The target was a TlpA family protein disulfide reductase from Alkalicoccus, possibly a single domain of it.

Target sequence: MSMPAFELYDIEEKRKYSSEEFQGKPLIITFWVSWCPDCNRDLEAKKVFYEAMDSDRLNMVMIHVPGRESEKGAGLKHYRDNNFPFLSLQDNGQKTYDAYQCMTLPTTVVVDKNGGVEAKFHDKASIQDMMPAVARVMM

Starting nanobody, numbered sequentially along the chain: EVKLVESGGGLVQPGGSLRLSCAASGSAFRYLPMGWYRQTPGKQRDLVADITPDGTTNYGDSVKGRFTISRDNTKNTVYLQMNSLKPEDTAVYYCYGFSFRLNIYWGQGTQVTVSS

Predicted complex (target, then binder):
Amino acid sequence: MSMPAFELYDIEEKRKYSSEEFQGKPLIITFWVSWCPDCNRDLEAKKVFYEAMDSDRLNMVMIHVPGRESEKGAGLKHYRDNNFPFLSLQDNGQKTYDAYQCMTLPTTVVVDKNGGVEAKFHDKASIQDMMPAVARVMM
Amino acid sequence: EVKLVESGGGLVQPGGSLRLSCAASGSAFRYLPMGWYRQTPGKQRDLVADITPDGTTNYGDSVKGRFTISRDNTKNTVYLQMNSLKPEDTAVYYCYGFSFRLNIYWGQGTQVTVSS
């Protein structure tokens, strides 16, 4: 199963990113919004994971879902305030969120180096639950 | 640092059973996802099964319903129960562990041969 394609600006609107640019290495995508306590818990765990890992072997990216925000500009403020070490893209409303058939916030998608979806995790999954899928795409 | 030692391999007739064990040394076992890959000469390693620290399992398609992975965190050991063995299951079976820092720990491998 291939990852749905996207072309999205980063959350600060500095550059446009294509899903194809992430191919060649495994990828973890996190769909998020600013007000979500589960998103904050999940992203803090991922920040710790990211700071410990070799970034040359694995890409991590966030996708902010403004169509699920309650207040304009909240996502960008949250991103800046938390100094996340990984890139956030900005969805068009929730178009990409819907294309990935996300049912929760956060939703985590683990993608192999060829763009194949290895696993999708709902809001109750921990980083520990995700690690076997990460291991499989790293092999 | 984690060291992994497999045991339980051997020669078995088709339809038979074997139980592989993977003993881990080191302090981190309870926190590692663990699993099994197998390799036939000249081929890449194939996923057999893996298991999270809290017991969630995943299986390769060719072994579903025949193999069962389990773990005993008090003995720092992961098990692979292999039932209804076929000649196609003949391979070297490697235990692995995966760390938060993306380190993959491999055991030395144990040979399983399914033959008349």
């Amino acid at each position: 199963m291939s990852m749905p394609a996207f072309e999205l600006y980063d959350i600060e609107e500095k550059r446009k990113y294509s899903s194809e640019e992430f191919q060649g290495k495994p990828l973890i995508i996190t769909f998020w919004v600013s007000w979500c306590p589960d998103c904050n818990r999940d992203l803090e765990a991922k920040k710790v994971f990211y700071e410990a890992m070799d970034s040359d072997r694995l890409n991590m990216v966030m996708i902010h879902v403004p169509g699920r925000e309650s207040e304009k500009g909240a996502g960008l403020k949250h991103y800046r305030d938390n100094n996340f070490p990984f890139l956030s893209l900005q969805d068009n409303g929730q178009k990409t969120y819907d294309a990935y058939q996300c049912m929760t916030l956060p939703t985590t998608v683990v993608v192999d180096k060829n763009g194949g979806v290895e696993a999708k995790f709902h809001d109750k999954a921990s980083i520990q639950d995700m690690m076997p899928a990460v291991a499989r795409v790293m092999m | 640092e984690v060291k992994l030692v497999e045991s339980g391999g051997g020669l078995v007739q088709p339809g038979g059973s074997l139980r592989l064990s993977c003993a881990a040394s080191g302090s981190a076992f309870r926190y590692l996802p663990m699993g099994w890959y197998r390799q036939t000469p000249g081929k890449q390693r194939d996923l057999v099964a893996d298991i999270t620290p809290d017991g969630t399992t995943n299986y390769g398609d060719s072994v579903k319903g025949r193999f069962t992975i389990s773990r005993d965190n008090t003995k720092n050991t992961v098990y692979l129960q292999m039932n209804s063995l076929k000649p196609e299951d003949t391979a070297v079976y490697y235990c692995y562990g995966f760390s938060f820092r993306l380190n993959i720990y491999w055991g030395q491998g144990t040979q399983v041969t399914v033959s008349s």

All structures and changes in binding were predicted computationally, and none was confirmed by measurement.

The first step introduced P33A/T56S and gave a predicted stronger binder. In CDR1, alanine lay against target M131 and P132, as proline had. In CDR2, T56 had no stable contact, while S56 grazed target D129. Binder D50 also gained packing against target P132. Smaller side chains may have allowed a closer fit, but neither substitution could be credited alone. Both were carried forward.

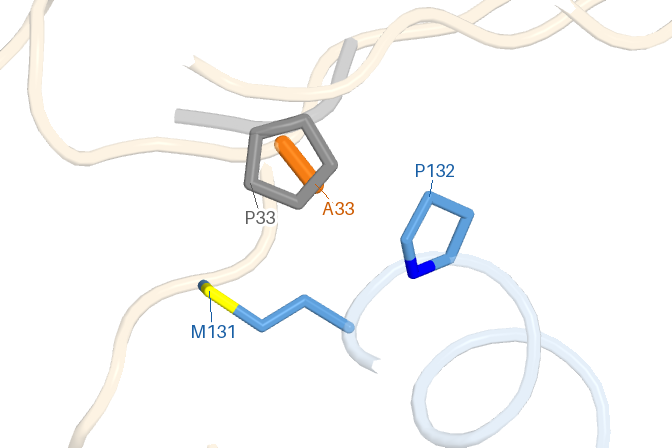
P33A is shown beside target M131 and P132, with the old side chain in gray, the new one in orange and target residues in blue. Only one of the repeated predictions is pictured each time, with dashes for its possible hydrogen bonds; some don't hold up in repeat predictions, and the text doesn't count them.

D50W/P53F was predicted to destabilize the complex severely, and no reliable binding pose emerged. In CDR2, D50 had rested on target P132 and formed a salt bridge with R136, while P53 had lain against target Q128. Tryptophan cannot form that salt bridge, and either aromatic ring could have crowded the target helix. The pair was discarded.

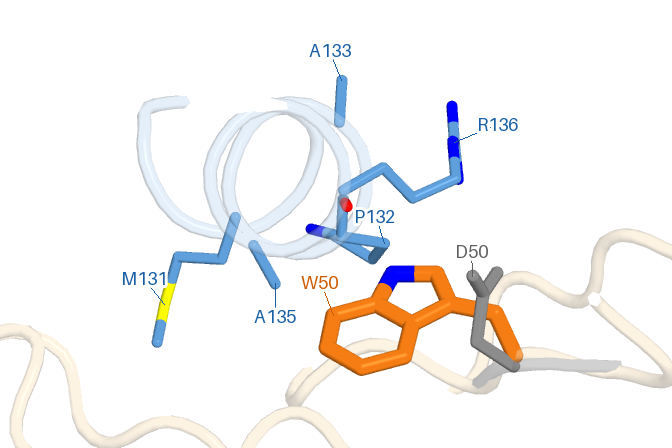
D50W is laid onto the earlier design's pose near target P132, A135 and R136.

Predicted binding with Y96D/F100L worsened sharply, leaving the pose uncertain. In CDR3, Y96 had contacted target M139, and F100 had covered target V48, F49, A52 and I127. Aspartate would put a charge beside a nonpolar methionine, and leucine offers less surface than phenylalanine to a hydrophobic patch. Either could explain the loss, and neither was kept.

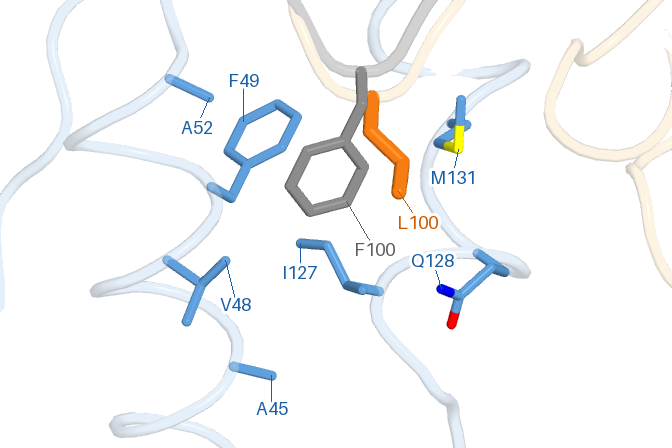
F100L is laid onto the earlier design's pose near target V48, F49, A52 and I127.

Modelled affinity after D54S stood above that of the best design so far. The binder's CDR2 aspartate had sat close to target D129, pairing like charges. The neutral serine made only slight contact with D129, so the gain probably came from relieving repulsion. D54S was carried forward.

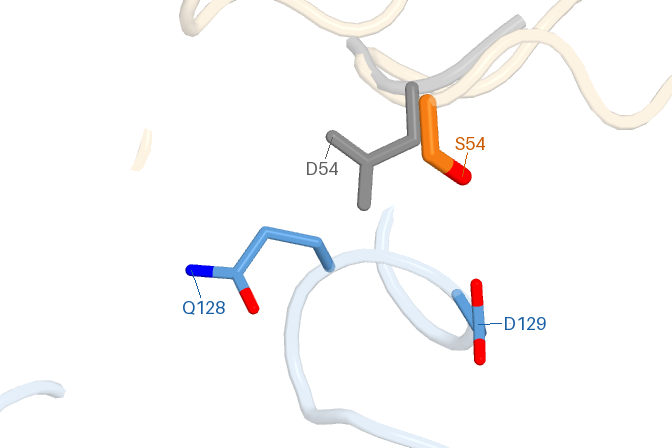
D54S is shown near target Q128 and D129.

N58K/R101M lowered the predicted affinity. In CDR2, N58 had only brushed target R136, whereas lysine pressed against it and brought positive charges together. In CDR3, R101 had loosely approached target A52, M53 and D54, while methionine settled on A52. Binder S54 gained a hydrogen bond to target D129, but binder F100 lost contact with target V48. Repulsion and the lost packing were both plausible causes, and the pair was dropped.

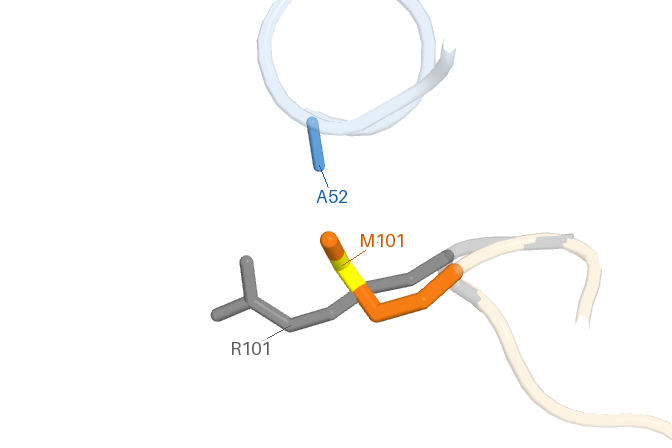
R101M is shown beside target A52.

For binding to the target, Y96F was predicted to be harmful. Both tyrosine and phenylalanine rested against target M139, so the contacts did not explain the decline. The only chemical difference was the hydroxyl group, and tyrosine was retained.

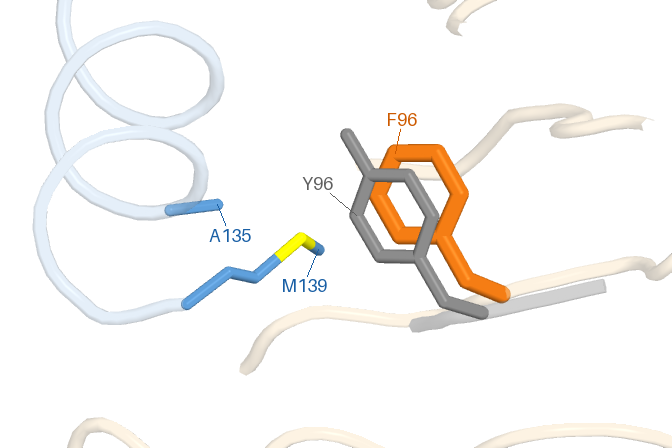
Y96F is shown near target A135 and M139.

Swapping in L102I produced a far weaker binder in the prediction, with no dependable pose. This CDR3 leucine had nestled among target F49, M53, L58 and M138, and its backbone had formed a hydrogen bond to target R57. Isoleucine is equally large and similarly hydrophobic, but branches nearer the backbone. That shape may have fitted the pocket poorly or disturbed the hydrogen bond. Leucine stayed.

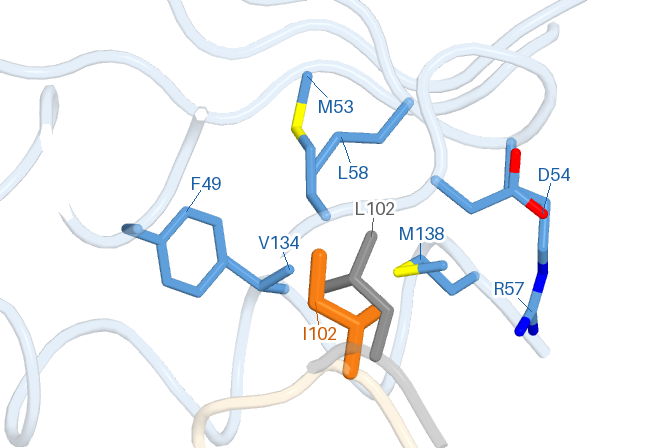
L102I is shown among target F49, M53, R57, L58 and M138.

S99W greatly destabilized the modelled complex, whose arrangement became uncertain. The serine had made only marginal contact with target M131, but it lay between binder F98 and F100, both of which packed against the target. A bulky indole there may have clashed or reshaped CDR3, suggesting that light contact did not imply spare room. The substitution was rejected.

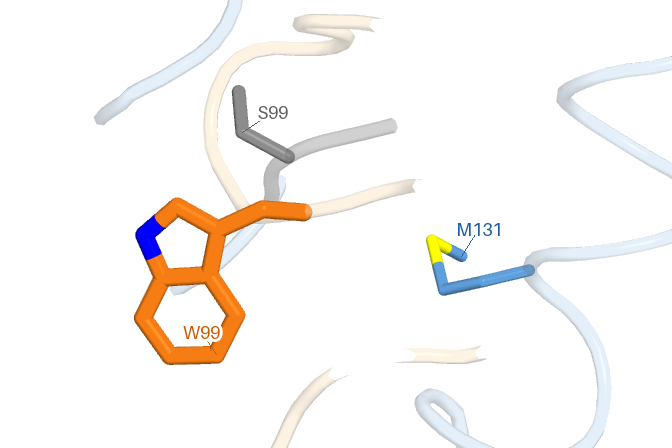
S99W is shown near target M131.

With D50G, computed binding deteriorated markedly, and the binder could not be placed reliably. Glycine removed the side chain that had touched target P132 and paired with R136. Because this substitution added no bulk, the result pointed to the value of the aspartate's own interactions, although greater backbone flexibility may also have contributed. D50 was kept.

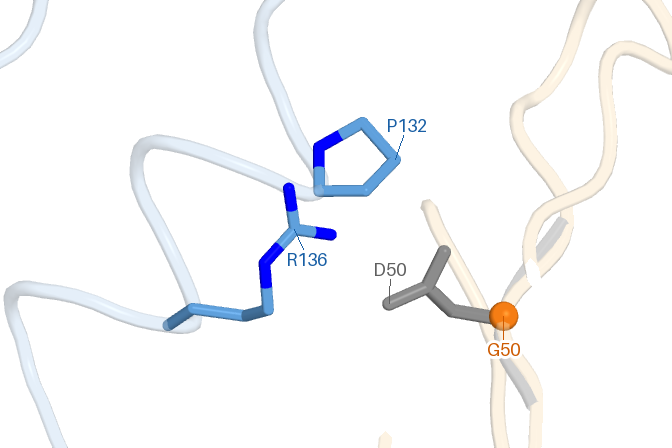
D50G is laid onto the earlier design's pose near target P132 and R136.

After T52D, predicted affinity fell far below that of the best design so far, and no credible pose was found. The CDR2 threonine had sat against target D129 and P132. Aspartate would place a negative charge beside D129 and a strongly hydrated group against the proline ring, both probably unfavorable. It was not adopted.

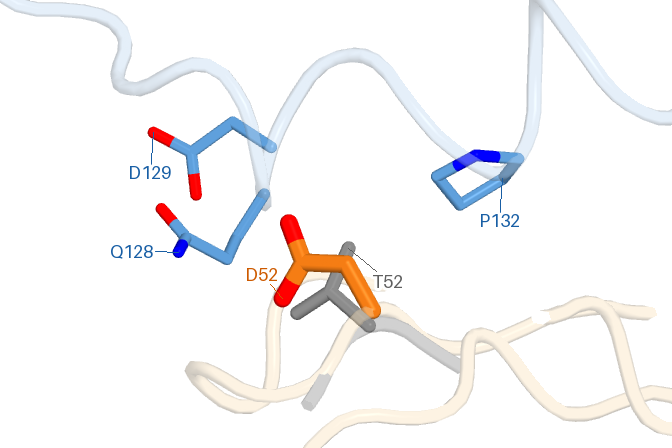
T52D is shown near target Q128, D129 and P132.

A33L registered a drop in computed affinity. Alanine had contacted target M131 and P132, but leucine kept only P132. Binder D50 also lost its packing against P132, and binder T52 lost its contacts with both D129 and P132. The larger side chain appeared to hold neighboring CDR2 away from the helix, so alanine remained.

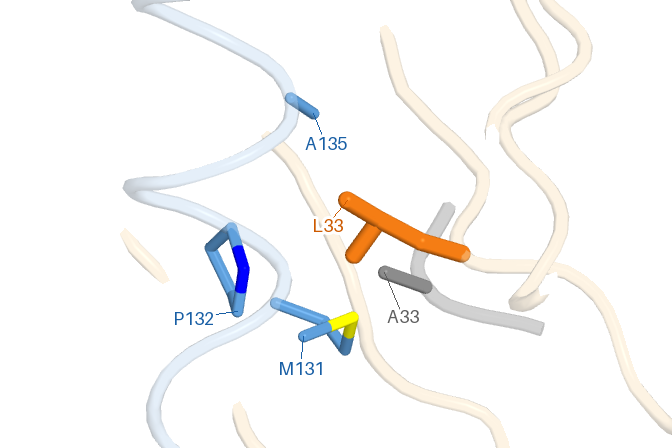
A33L is shown near target M131, P132 and A135.

T52D/N58R was predicted to be very harmful to binding and yielded no trustworthy pose. It again replaced the threonine against target D129 and P132 with an acid, and it put a positive charge where asparagine had skimmed target R136. T52D alone had already caused a large predicted loss, which arginine did not rescue. Both substitutions were discarded.

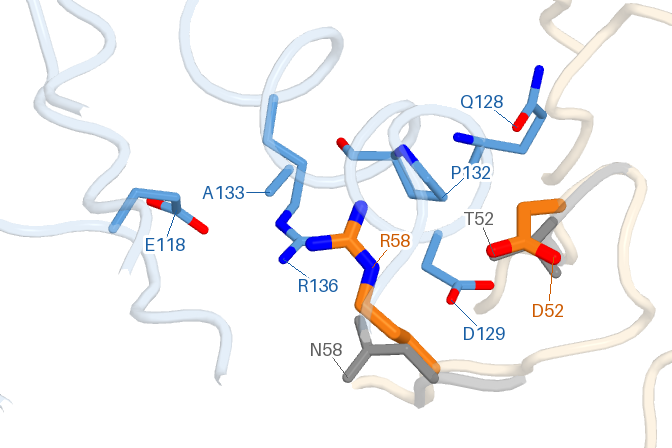
T52D/N58R is laid onto the earlier design's pose near target E118, D129, P132 and R136.

Introducing D50F left a much weaker predicted binder without a well-defined pose. Phenylalanine could in principle stack on target P132, but could not reproduce the salt bridge to R136. Together with the glycine result and the earlier tryptophan-containing pair, this suggested that the position depended on its negative charge. Aspartate was again retained.

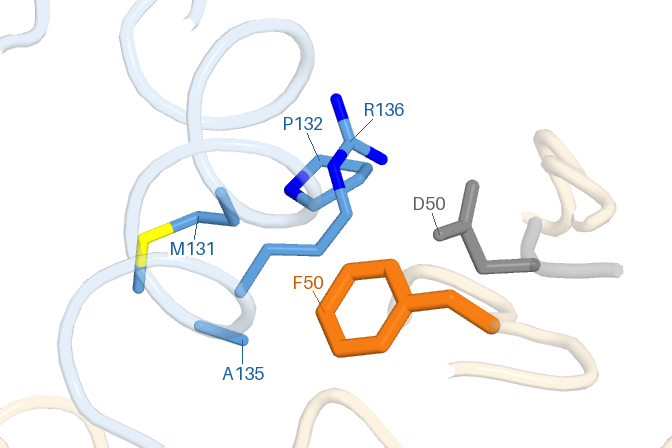
D50F is shown near target M131, P132, A135 and R136.

N58R on its own destabilized the predicted complex. Unlike the lightly touching asparagine, arginine formed a salt bridge with target E118, but it also lay against the like-charged target R136. As with the earlier lysine, repulsion was a plausible cause, and here it apparently outweighed the new ion pair. N58 stayed in place.

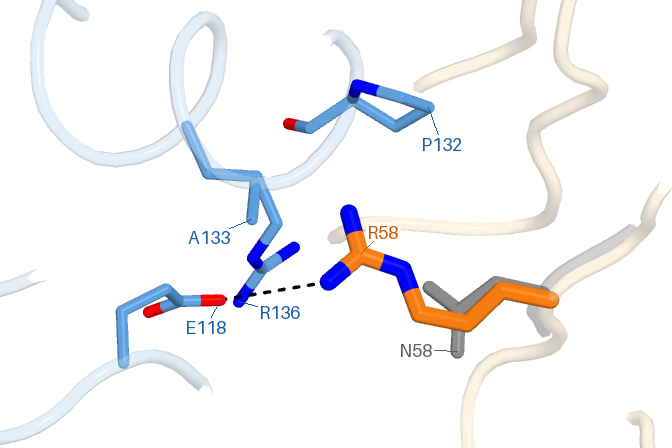
N58R is shown near target E118 and R136.

Modelled binding with T52A improved greatly. Alanine kept the contacts that threonine had made with target D129 and P132. Elsewhere, binder S54 gained a hydrogen bond to D129, and binder Y96 gained packing against target A135. A small, uncharged side chain probably let the binder seat more snugly along the helix, consistent with the poor result for aspartate here. T52A was carried forward.

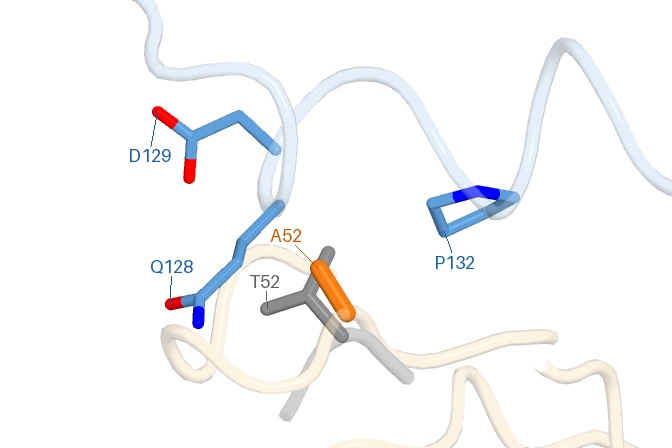
T52A is shown near target Q128, D129 and P132.

Predicted affinity after P53I stood about level with that of the best design so far. The CDR2 proline had contacted target Q128 and M131, while isoleucine contacted only Q128. The position seemed to tolerate this aliphatic replacement without benefiting from it, and proline was kept.

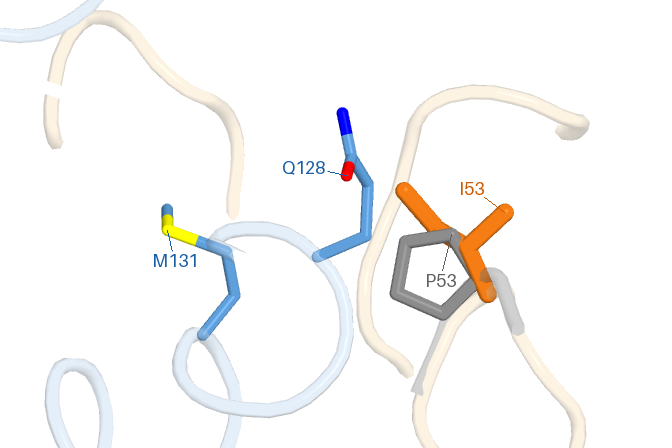
P53I is shown near target Q128 and M131.

The best design overall carried P33A/T52A/D54S/T56S. It was predicted to bind far better than the starting nanobody, with a confidently modelled interface.

Final sequence: EVKLVESGGGLVQPGGSLRLSCAASGSAFRYLAMGWYRQTPGKQRDLVADIAPSGSTNYGDSVKGRFTISRDNTKNTVYLQMNSLKPEDTAVYYCYGFSFRLNIYWGQGTQVTVSS

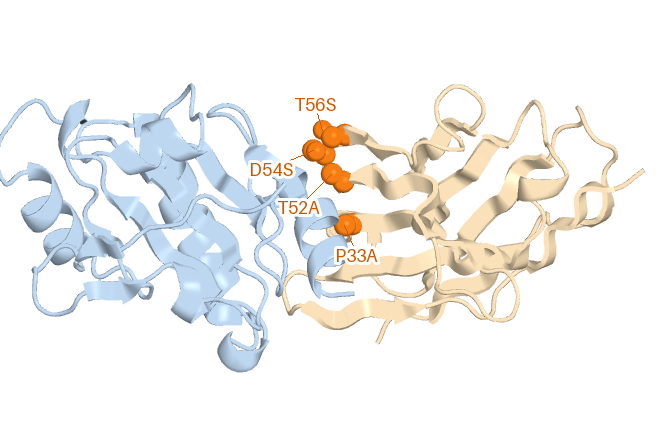
The final complex is shown with the target in pale blue, the binder in pale orange and the side chains that differ from the start as orange spheres.

The predictions favored a binder that fitted closely along the target helix running from I127 to M138 and covered the adjoining hydrophobic surface with CDR3. There, binder F98 lay on target M131, V134, A135 and M138, and F100 on V48, F49 and M131. Binder L102 occupied the pocket lined by F49, M53, L58 and M138, with its backbone bonded to R57. Binder Y37, Y96, I104 and W106 gathered around target M139. This surface appeared to need large hydrophobic side chains of the right shape, since even L102I and Y96F reduced predicted binding.

Near target D129 and P132, the predictions favored small, uncharged residues: alanine at binder positions 33 and 52, and serine at 54. Binder S54 and S56 both formed hydrogen bonds to D129 in the final model, although T56S was never tested alone. An acid was favored at binder position 50, opposite target R136. The features to avoid were the loss of that aspartate, negative charge at binder positions 52 or 54, positive charge at 58, and added bulk at 33 or 99.